The target is the gamma subunit of bacterial sarcosine oxidase: MTVDLREIALPRQVDLRVDPIAPAATRIGELLGTPLPVVPNTGSEAVLWLGPDEWLVFGASEDQLRTALGDTPGSVVDVSANRVVYELSGPDARDVLEQGCAIDLHPRAFGPGRCAQTMLARANVILHQVDAAPTYRLLVRPSFAGYLTSWLRDAMSAAG

The starting design is a 92-residue minibinder: MRFLDVFRRLGGRIWEIDPYQWYVVIQDNGDDYISVYVQYFRDPDDDRYVFIYITLRNREYDEEYADLFYEDELEEIYEFVEDVLREYRRHR

A model of the two together, with the target as the first chain:
């Protein structure tokens, strides 16, 4: 069995809401170095789509985003303390997740650049596939982190 | 989809993302945000489910709640959402 689980640190996590067609959304994309994703359930290492006017941003601070938003209606909230981030990677990582993920992880349905708000076993997670290795990131509330890592380790043992 | 009537009853603004996914904003007033991601799907045994993921945010907390229901469990879905909203009001 070839799969690795590790906790990683992201510099920040900021919840952003803005009209995607407003000029501010373009300024924010320029700030991030990538357009805000508008295709549902897509993202990058800088930003994840969470809804038609909502994103989870990693690539900029609350202050930078508030400045780029300006007078445009919207919201910017630093949520860095709200979720711990785990990376699950390796050829068997999908098999591990499939033991308890609520959504279809088949590559035709979920591949690099896809993200989802879903459940893994009994934990609410934001799941993001970073690359085709595959590498998955799991964002989970701290109160569920112990449960989730224990579940993942058991699933990693079973997948072998 | 009859389960969407739960969110209409709650006064939510519903966006259809595609025929199987919806995004619902129940409250958005600058300081408070309550949204719901809804996904309908069928398992291999042809059972029909609704996955509901609720986000609650205000200045003092940021919470999420999710659960899975059969599509015809309308009262259970309504009670789930109402219980979550009741928790939100307790912290407001």
């Amino acid at each position: 069995m070839t799969v690795d689980l590790r906790e990683i640190a992201l510099p920040r996590q900021v919840d952003l809401r803005v009209d995607p067609i407003a000029p501010a959304a373009t300024r924010i994309g320029e700030l991030l170095g990538t357009p805000l994703p508008v295709v549902p359930n897509t993202g990058s290492e800088a930003v994840l789509w969470l809804g038609p006017d909502e994103w989870l941003v990693f690539g900029a601070s609350e202050d930078q985003l508030r400045t780029a938003l300006g007078d445009t209606p919207g919201s910017v909230v630093d949520v860095s303390a709200n979720r711990v981030v785990y990376e699950l990677s390796g050829p068997d990582a999908r098999d591990v997740l499939e033991q308890g993920c609520a959504i279809d992880l088949h590559p035709r349905a979920f591949g690099p650049g896809r993200c989802a708000q879903t459940m893994l076993a009994r934990a609410n997670v934001i799941l993001h596939q970073v690359d085709a290795a595959p590498t998955y990131r799991l964002l989970v509330r701290p109160s569920f982190a112990g449960y989730l890592t224990s579940w993942l380790r058991d699933a990693m043992s079973a997948a072998g | 989809m009859r389960f969407l009537d739960v969110f209409r009853r709650l006064g939510g603004r519903i966006w259809e993302i595609d025929p199987y996914q919806w995004y619902v904003v129940i409250q958005d007033n600058g300081d408070d945000y309550i949204s719901v991601y809804v996904q309908y799907f069928r398992d291999p045994d042809d059972d029909r489910y609704v996955f509901i993921y609720i986000t609650l945010r205000n200045r003092e907390y940021d919470e999420e709640y999710a659960d899975l229901f059969y599509e015809d469990e309308l009262e259970e879905i309504y009670e789930f959402v109402e219980d979550v909203l009741r928790e939100y009001r307790r912290h407001r």

The site spans target strands and loops, mixing charged residues (Arg17, Glu54, Arg83, Arg141), polar ones (Asn41, Gln117, Thr118) and nonpolar ones (Trp49, Pro52, Met119). Every structure and outcome below is computed, and none comes from a binding measurement. All edits are to the binder, and the starting design is the first lead.

## Design 1

Q: Binder Tyr53 rests on target Gln117, Glu64 forms a salt bridge with target Arg83, and Ala66 lies against target Met119. What do p.Tyr53Arg, p.Glu64Tyr and p.Ala66Glu do?

A: They are predicted to weaken binding. No reliable pose emerges, so the new contacts are unknown. Removing a salt bridge and putting a charge beside methionine may both contribute.

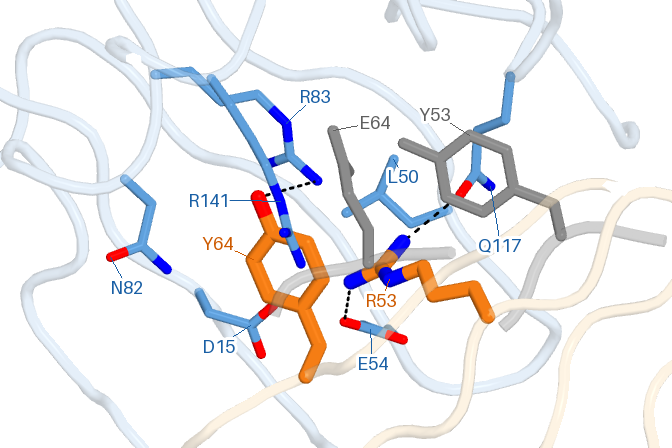
Edits p.Tyr53Arg and p.Glu64Tyr, with old side chains gray, new ones orange, and target residues including Arg83 and Gln117 blue. Here and below, any dashes link polar atoms that lie close in one sampled model; a bond that most other predictions lack is treated as absent in the text.

## Design 2

Q: Binder Asp62 hydrogen-bonds to target Asn82 and Arg141, Glu63 grazes that arginine, and Ala66 meets target Met119. How do p.Asp62Glu, p.Glu63Asp and p.Ala66Lys fare?

A: The modelled interaction gets much weaker, and the binder cannot be placed confidently. Lysine may be too large and polar for alanine's position, though the acid swaps could also matter.

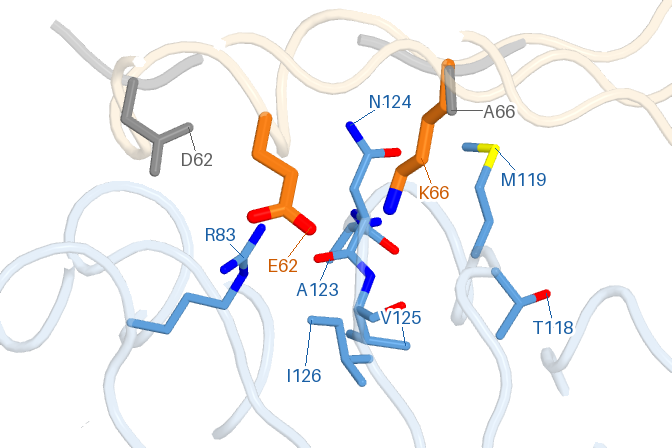
Edits p.Asp62Glu and p.Ala66Lys, laid onto the earlier pose near target Arg83 and Met119.

## Design 3

Q: Binder Tyr65 only brushes target Asn124. What follows from p.Tyr65Gln?

A: The edit is predicted to be neutral and is not kept. Glutamine makes the same marginal contact, suggesting that neither side chain contributes much.

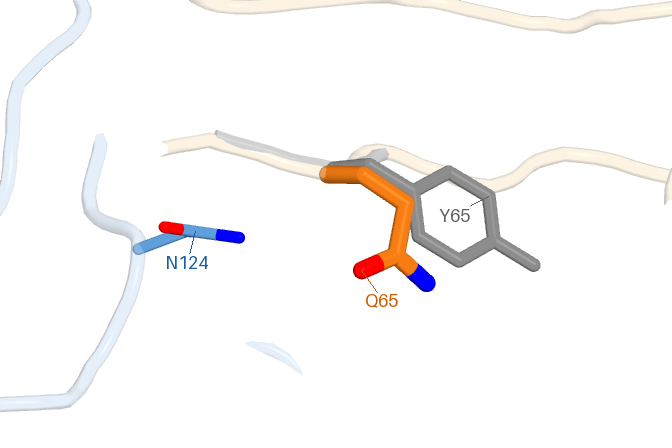
Edit p.Tyr65Gln beside target Asn124.

## Design 4

Q: Binder Phe51, on strand 4, lies against target Thr118 and Met119. What does p.Phe51Gln do?

A: It is predicted to strengthen binding, giving a new lead. Gln51 hydrogen-bonds to target Thr118 and the backbone of target Gln117, probably satisfying polar groups that a phenyl ring cannot. Elsewhere, binder Tyr37 gains a hydrogen bond to target Asn41, and binder Leu68 reaches target Ala102.

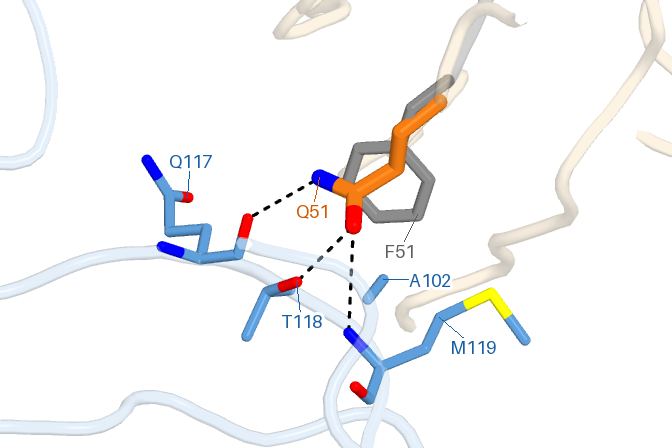
Edit p.Phe51Gln with target Gln117, Thr118 and Met119.

## Design 5

Q: Binder Asp28 pairs with target Arg17, Tyr37 bonds to target Asn41, and Asp62 to target Asn82 and Arg141. What about p.Asp28Tyr, p.Tyr37Thr and p.Asp62Pro?

A: The combination is computed to be unfavorable. Tyr28 finds no lasting partner, Thr37 skims target Gln117, and Pro62 merely rests on target Asn82. The lost polar bonds are a likely cause, but no single edit can be blamed.

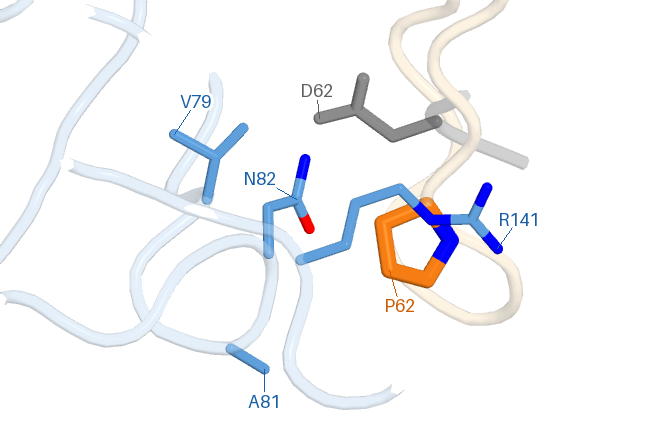
Edit p.Asp62Pro near target Asn82 and Arg141.

## Design 6

Q: On binder strand 3, Tyr33 leans on target Arg17 and Ser35 hardly reaches target Glu54. What comes of p.Tyr33Ile and p.Ser35Arg?

A: This design is expected to be a stronger binder and becomes the current lead. Ile33 keeps the Arg17 contact, while Arg35 makes a salt bridge with target Glu54 and a hydrogen bond to target Gln117. Arginine's reach and charge plausibly help, although its effect is not isolated.

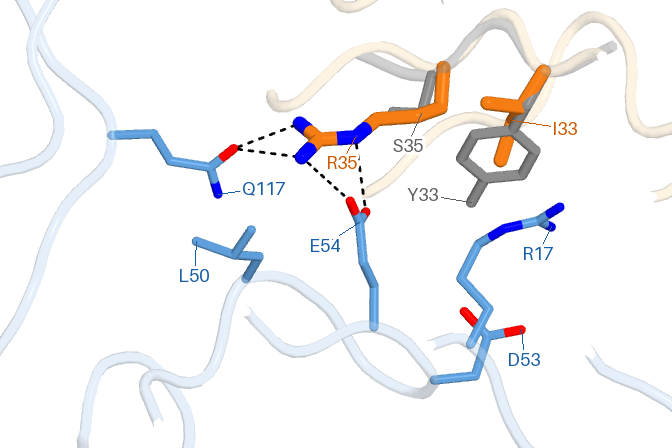
Edits p.Tyr33Ile and p.Ser35Arg with target Arg17, Glu54 and Gln117.

## Design 7

Q: Binder Asp31 lightly touches target Arg17, Ser75 and Val77. Binder Glu63 grazes target Arg141, and Glu64 pairs with target Arg83. How do p.Asp31Glu, p.Glu63Asn and p.Glu64Arg fare?

A: They are predicted to be strongly deleterious, and no dependable pose results. Removing two acids and adding a positive charge near the target's arginines probably turns attraction into repulsion.

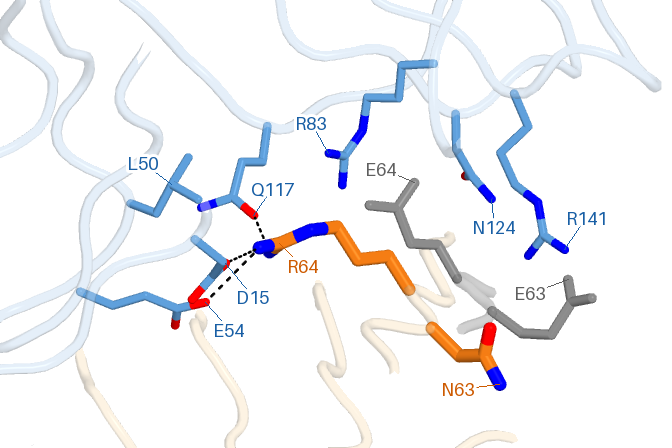
Edits p.Glu64Arg and p.Glu63Asn near target Arg83 and Arg141.

## Design 8

Q: Binder Gln39 just reaches target Ile103, while binder loop residue Pro44 has no stable contact. What do p.Gln39Asn and p.Pro44Ala do?

A: They are predicted to weaken binding greatly. Asn39 settles against Ile103, but binder Tyr23 and Arg35 lose hydrogen bonds to target Glu54 and Gln117, respectively. Either edit might shift how the binder sits.

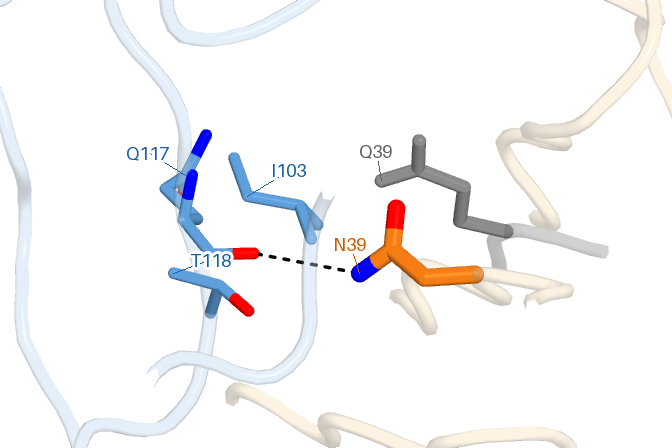
Edit p.Gln39Asn with target Ile103, Gln117 and Thr118.

## Design 9

Q: Binder Ile26, on strand 2, makes no persistent target contact. What is the effect of p.Ile26Phe?

A: The modelled interaction gets far weaker. Phe26 also lacks a target partner, yet binder Arg35 loses its hydrogen bond to target Gln117, and binder Trp15 and Tyr37 lose packing. The larger ring may distort the binder's own fold.

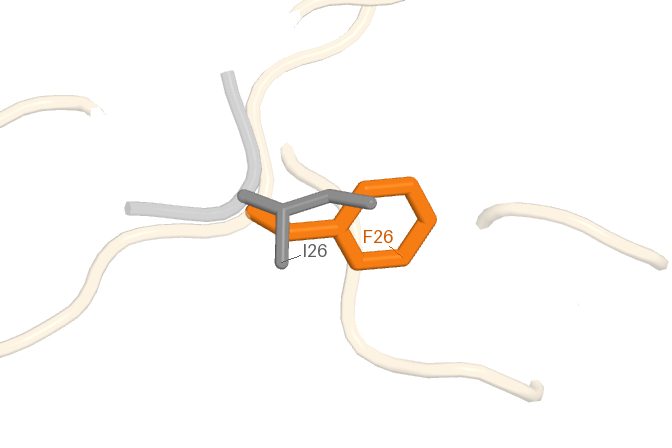
Edit p.Ile26Phe, with no target residue close enough to draw.

## Design 10

Q: Binder Tyr37 contacts target Asn41 and Gln117. In the binder's loops, Phe41 skims target Ala102 and Glu73 has no steady partner. What about p.Tyr37Val, p.Phe41Val and p.Glu73Asp?

A: Together they are predicted to be beneficial, and all three join the current lead. Val41 nestles against target Ala102 and Ile103 and makes a backbone-to-backbone hydrogen bond with target Asp104, which binder Arg42 now also touches. Val37 makes only faint contacts, and Asp73 none that last. The smaller side chains may let the loop approach more closely.

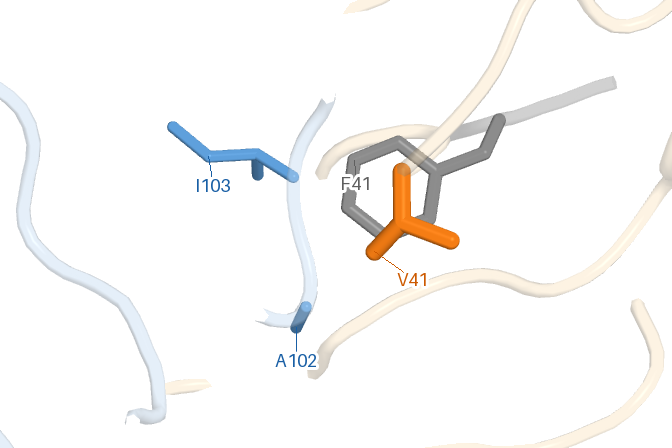
Edit p.Phe41Val beside target Ala102 and Ile103.

## Design 11

Q: Binder Tyr53 covers target Gln117, Thr118 and Asn124, and binder Ala66 meets target Met119. What follows from p.Tyr53Val and p.Ala66Gly?

A: The result is expected to be a weaker binder. Both new residues scarcely reach the target, and binder Gln51 loses its bonds to the backbone of target Gln117 and Met119. These losses apparently outweigh contacts gained elsewhere.

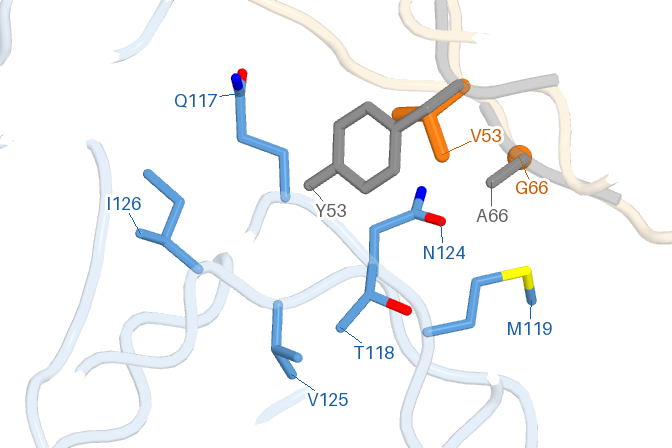
Edits p.Tyr53Val and p.Ala66Gly with target Gln117, Met119 and Asn124.

## Design 12

Q: Binder Arg35 links target Glu54 and Gln117, while binder Gln51 hydrogen-bonds along target Gln117 to Met119. How do p.Arg35Lys and p.Gln51Phe fare?

A: The pair is computed to be highly unfavorable. Lys35 keeps both of arginine's interactions, whereas Phe51 retains packing but no hydrogen bonds. Together with design 4, this points to the loss of glutamine, though lysine may add to the cost.

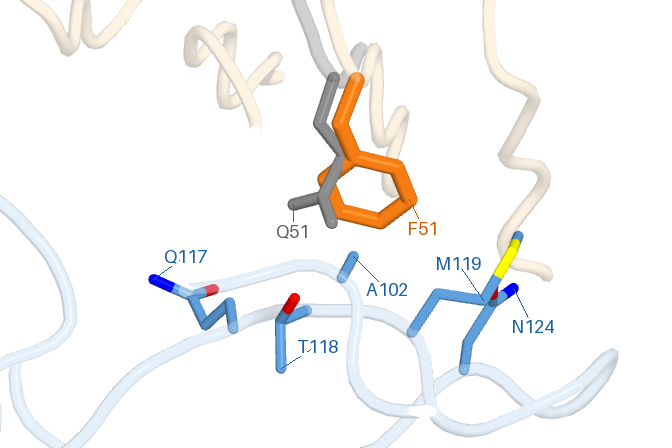
Edit p.Gln51Phe with target Gln117, Thr118 and Met119.

## Design 13

Q: Binder Gln39, on strand 3, lightly touches target Ile103 and Gln117. What does p.Gln39Asn do alone?

A: It is predicted to weaken binding sharply. Asn39 gains a hydrogen bond to the backbone of target Gln117, but binder Gln51 loses its bonds to the target backbone, and binder Arg42 its packing on target Asp104. The shorter amide seems to unsettle more valuable contacts.

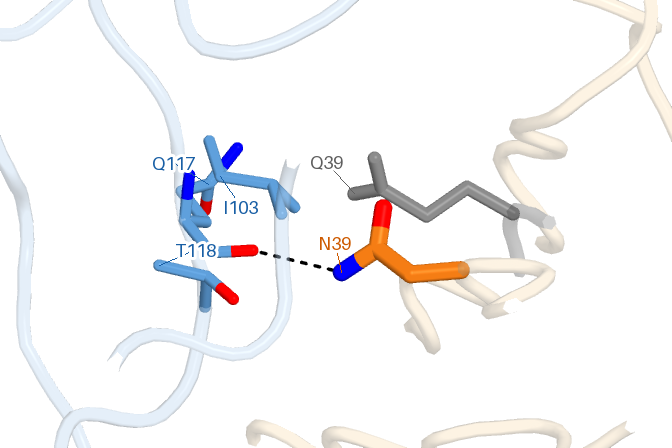
Edit p.Gln39Asn near target Ile103 and Gln117.

## Design 14

Q: Binder Asn29, on strand 2, has no lasting target contact. What comes of p.Asn29Glu?

A: Predicted binding is essentially unchanged, so the current lead stays. Glu29 finds no partner either. Binder Asp31 gains a hydrogen bond to target Ser75 while binder Arg42 loses packing on target Asp104, perhaps an even trade.

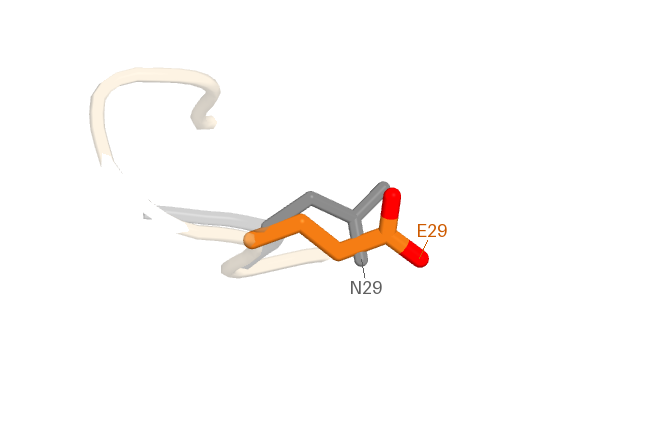
Edit p.Asn29Glu, with no target residue within drawing range.

## Design 15

Q: Binder Gln39 brushes target Ile103 and Gln117, and binder Ala66 sits on target Met119. What do p.Gln39Asn and p.Ala66Gly do together?

A: They are predicted to be deleterious. Asn39 only grazes target Gln117, and Gly66 trades Met119 packing for a backbone hydrogen bond to target Asn124. Binder Gln51 again loses its bond to Gln117, a likely cost. The contacts do not clearly explain why the drop is milder than in design 13.

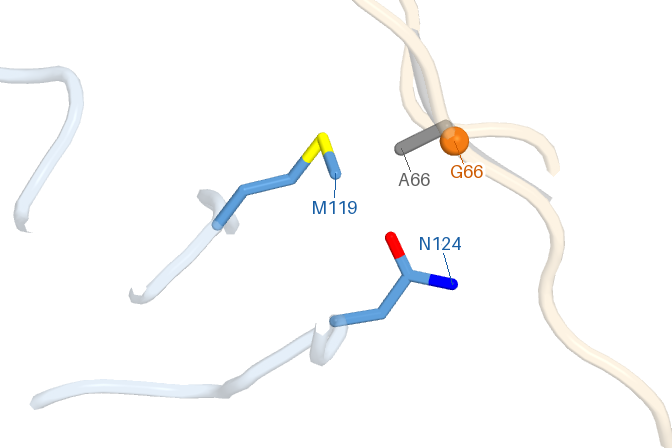
Edit p.Ala66Gly with target Met119 and Asn124.

## What this target wants

The best overall is design 10, expected to bind far more strongly than the start. It carries p.Tyr33Ile, p.Ser35Arg, p.Tyr37Val, p.Phe41Val, p.Phe51Gln and p.Glu73Asp.

Its sequence is: MRFLDVFRRLGGRIWEIDPYQWYVVIQDNGDDIIRVVVQYVRDPDDDRYVQIYITLRNREYDEEYADLFYEDDLEEIYEFVEDVLREYRRHR

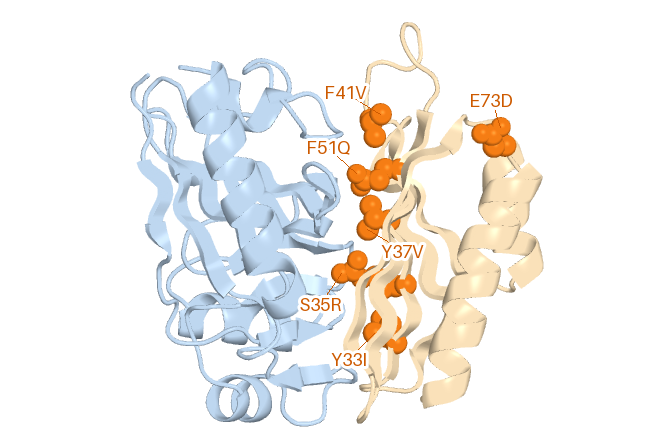
The final complex, with the target pale blue, the binder pale orange, and side chains that differ from the start as orange spheres.

Along target Gln117 to Met119, the predictions favor a hydrogen-bonding glutamine at binder position 51, supported by packing from aromatic Tyr53 and small Ala66. From grouped edits, they also favor a long positive side chain at 35 facing target Glu54, a compact nonpolar one at 41 against target Ala102 and Ile103, and acids at 28, 62 and 64 facing the target's arginines. Binder Trp15, Ile17 and Tyr23 cover target Pro52, and binder Arg57 pairs with target Asp15, but these positions are untested.

The predictions disfavor shortening binder Gln39 to asparagine or enlarging Ile26 to phenylalanine, even though these residues have little or no target contact. They also argue against phenylalanine at 51, and against combinations that strip away the interface acids or replace Ala66 with glycine or a charged residue.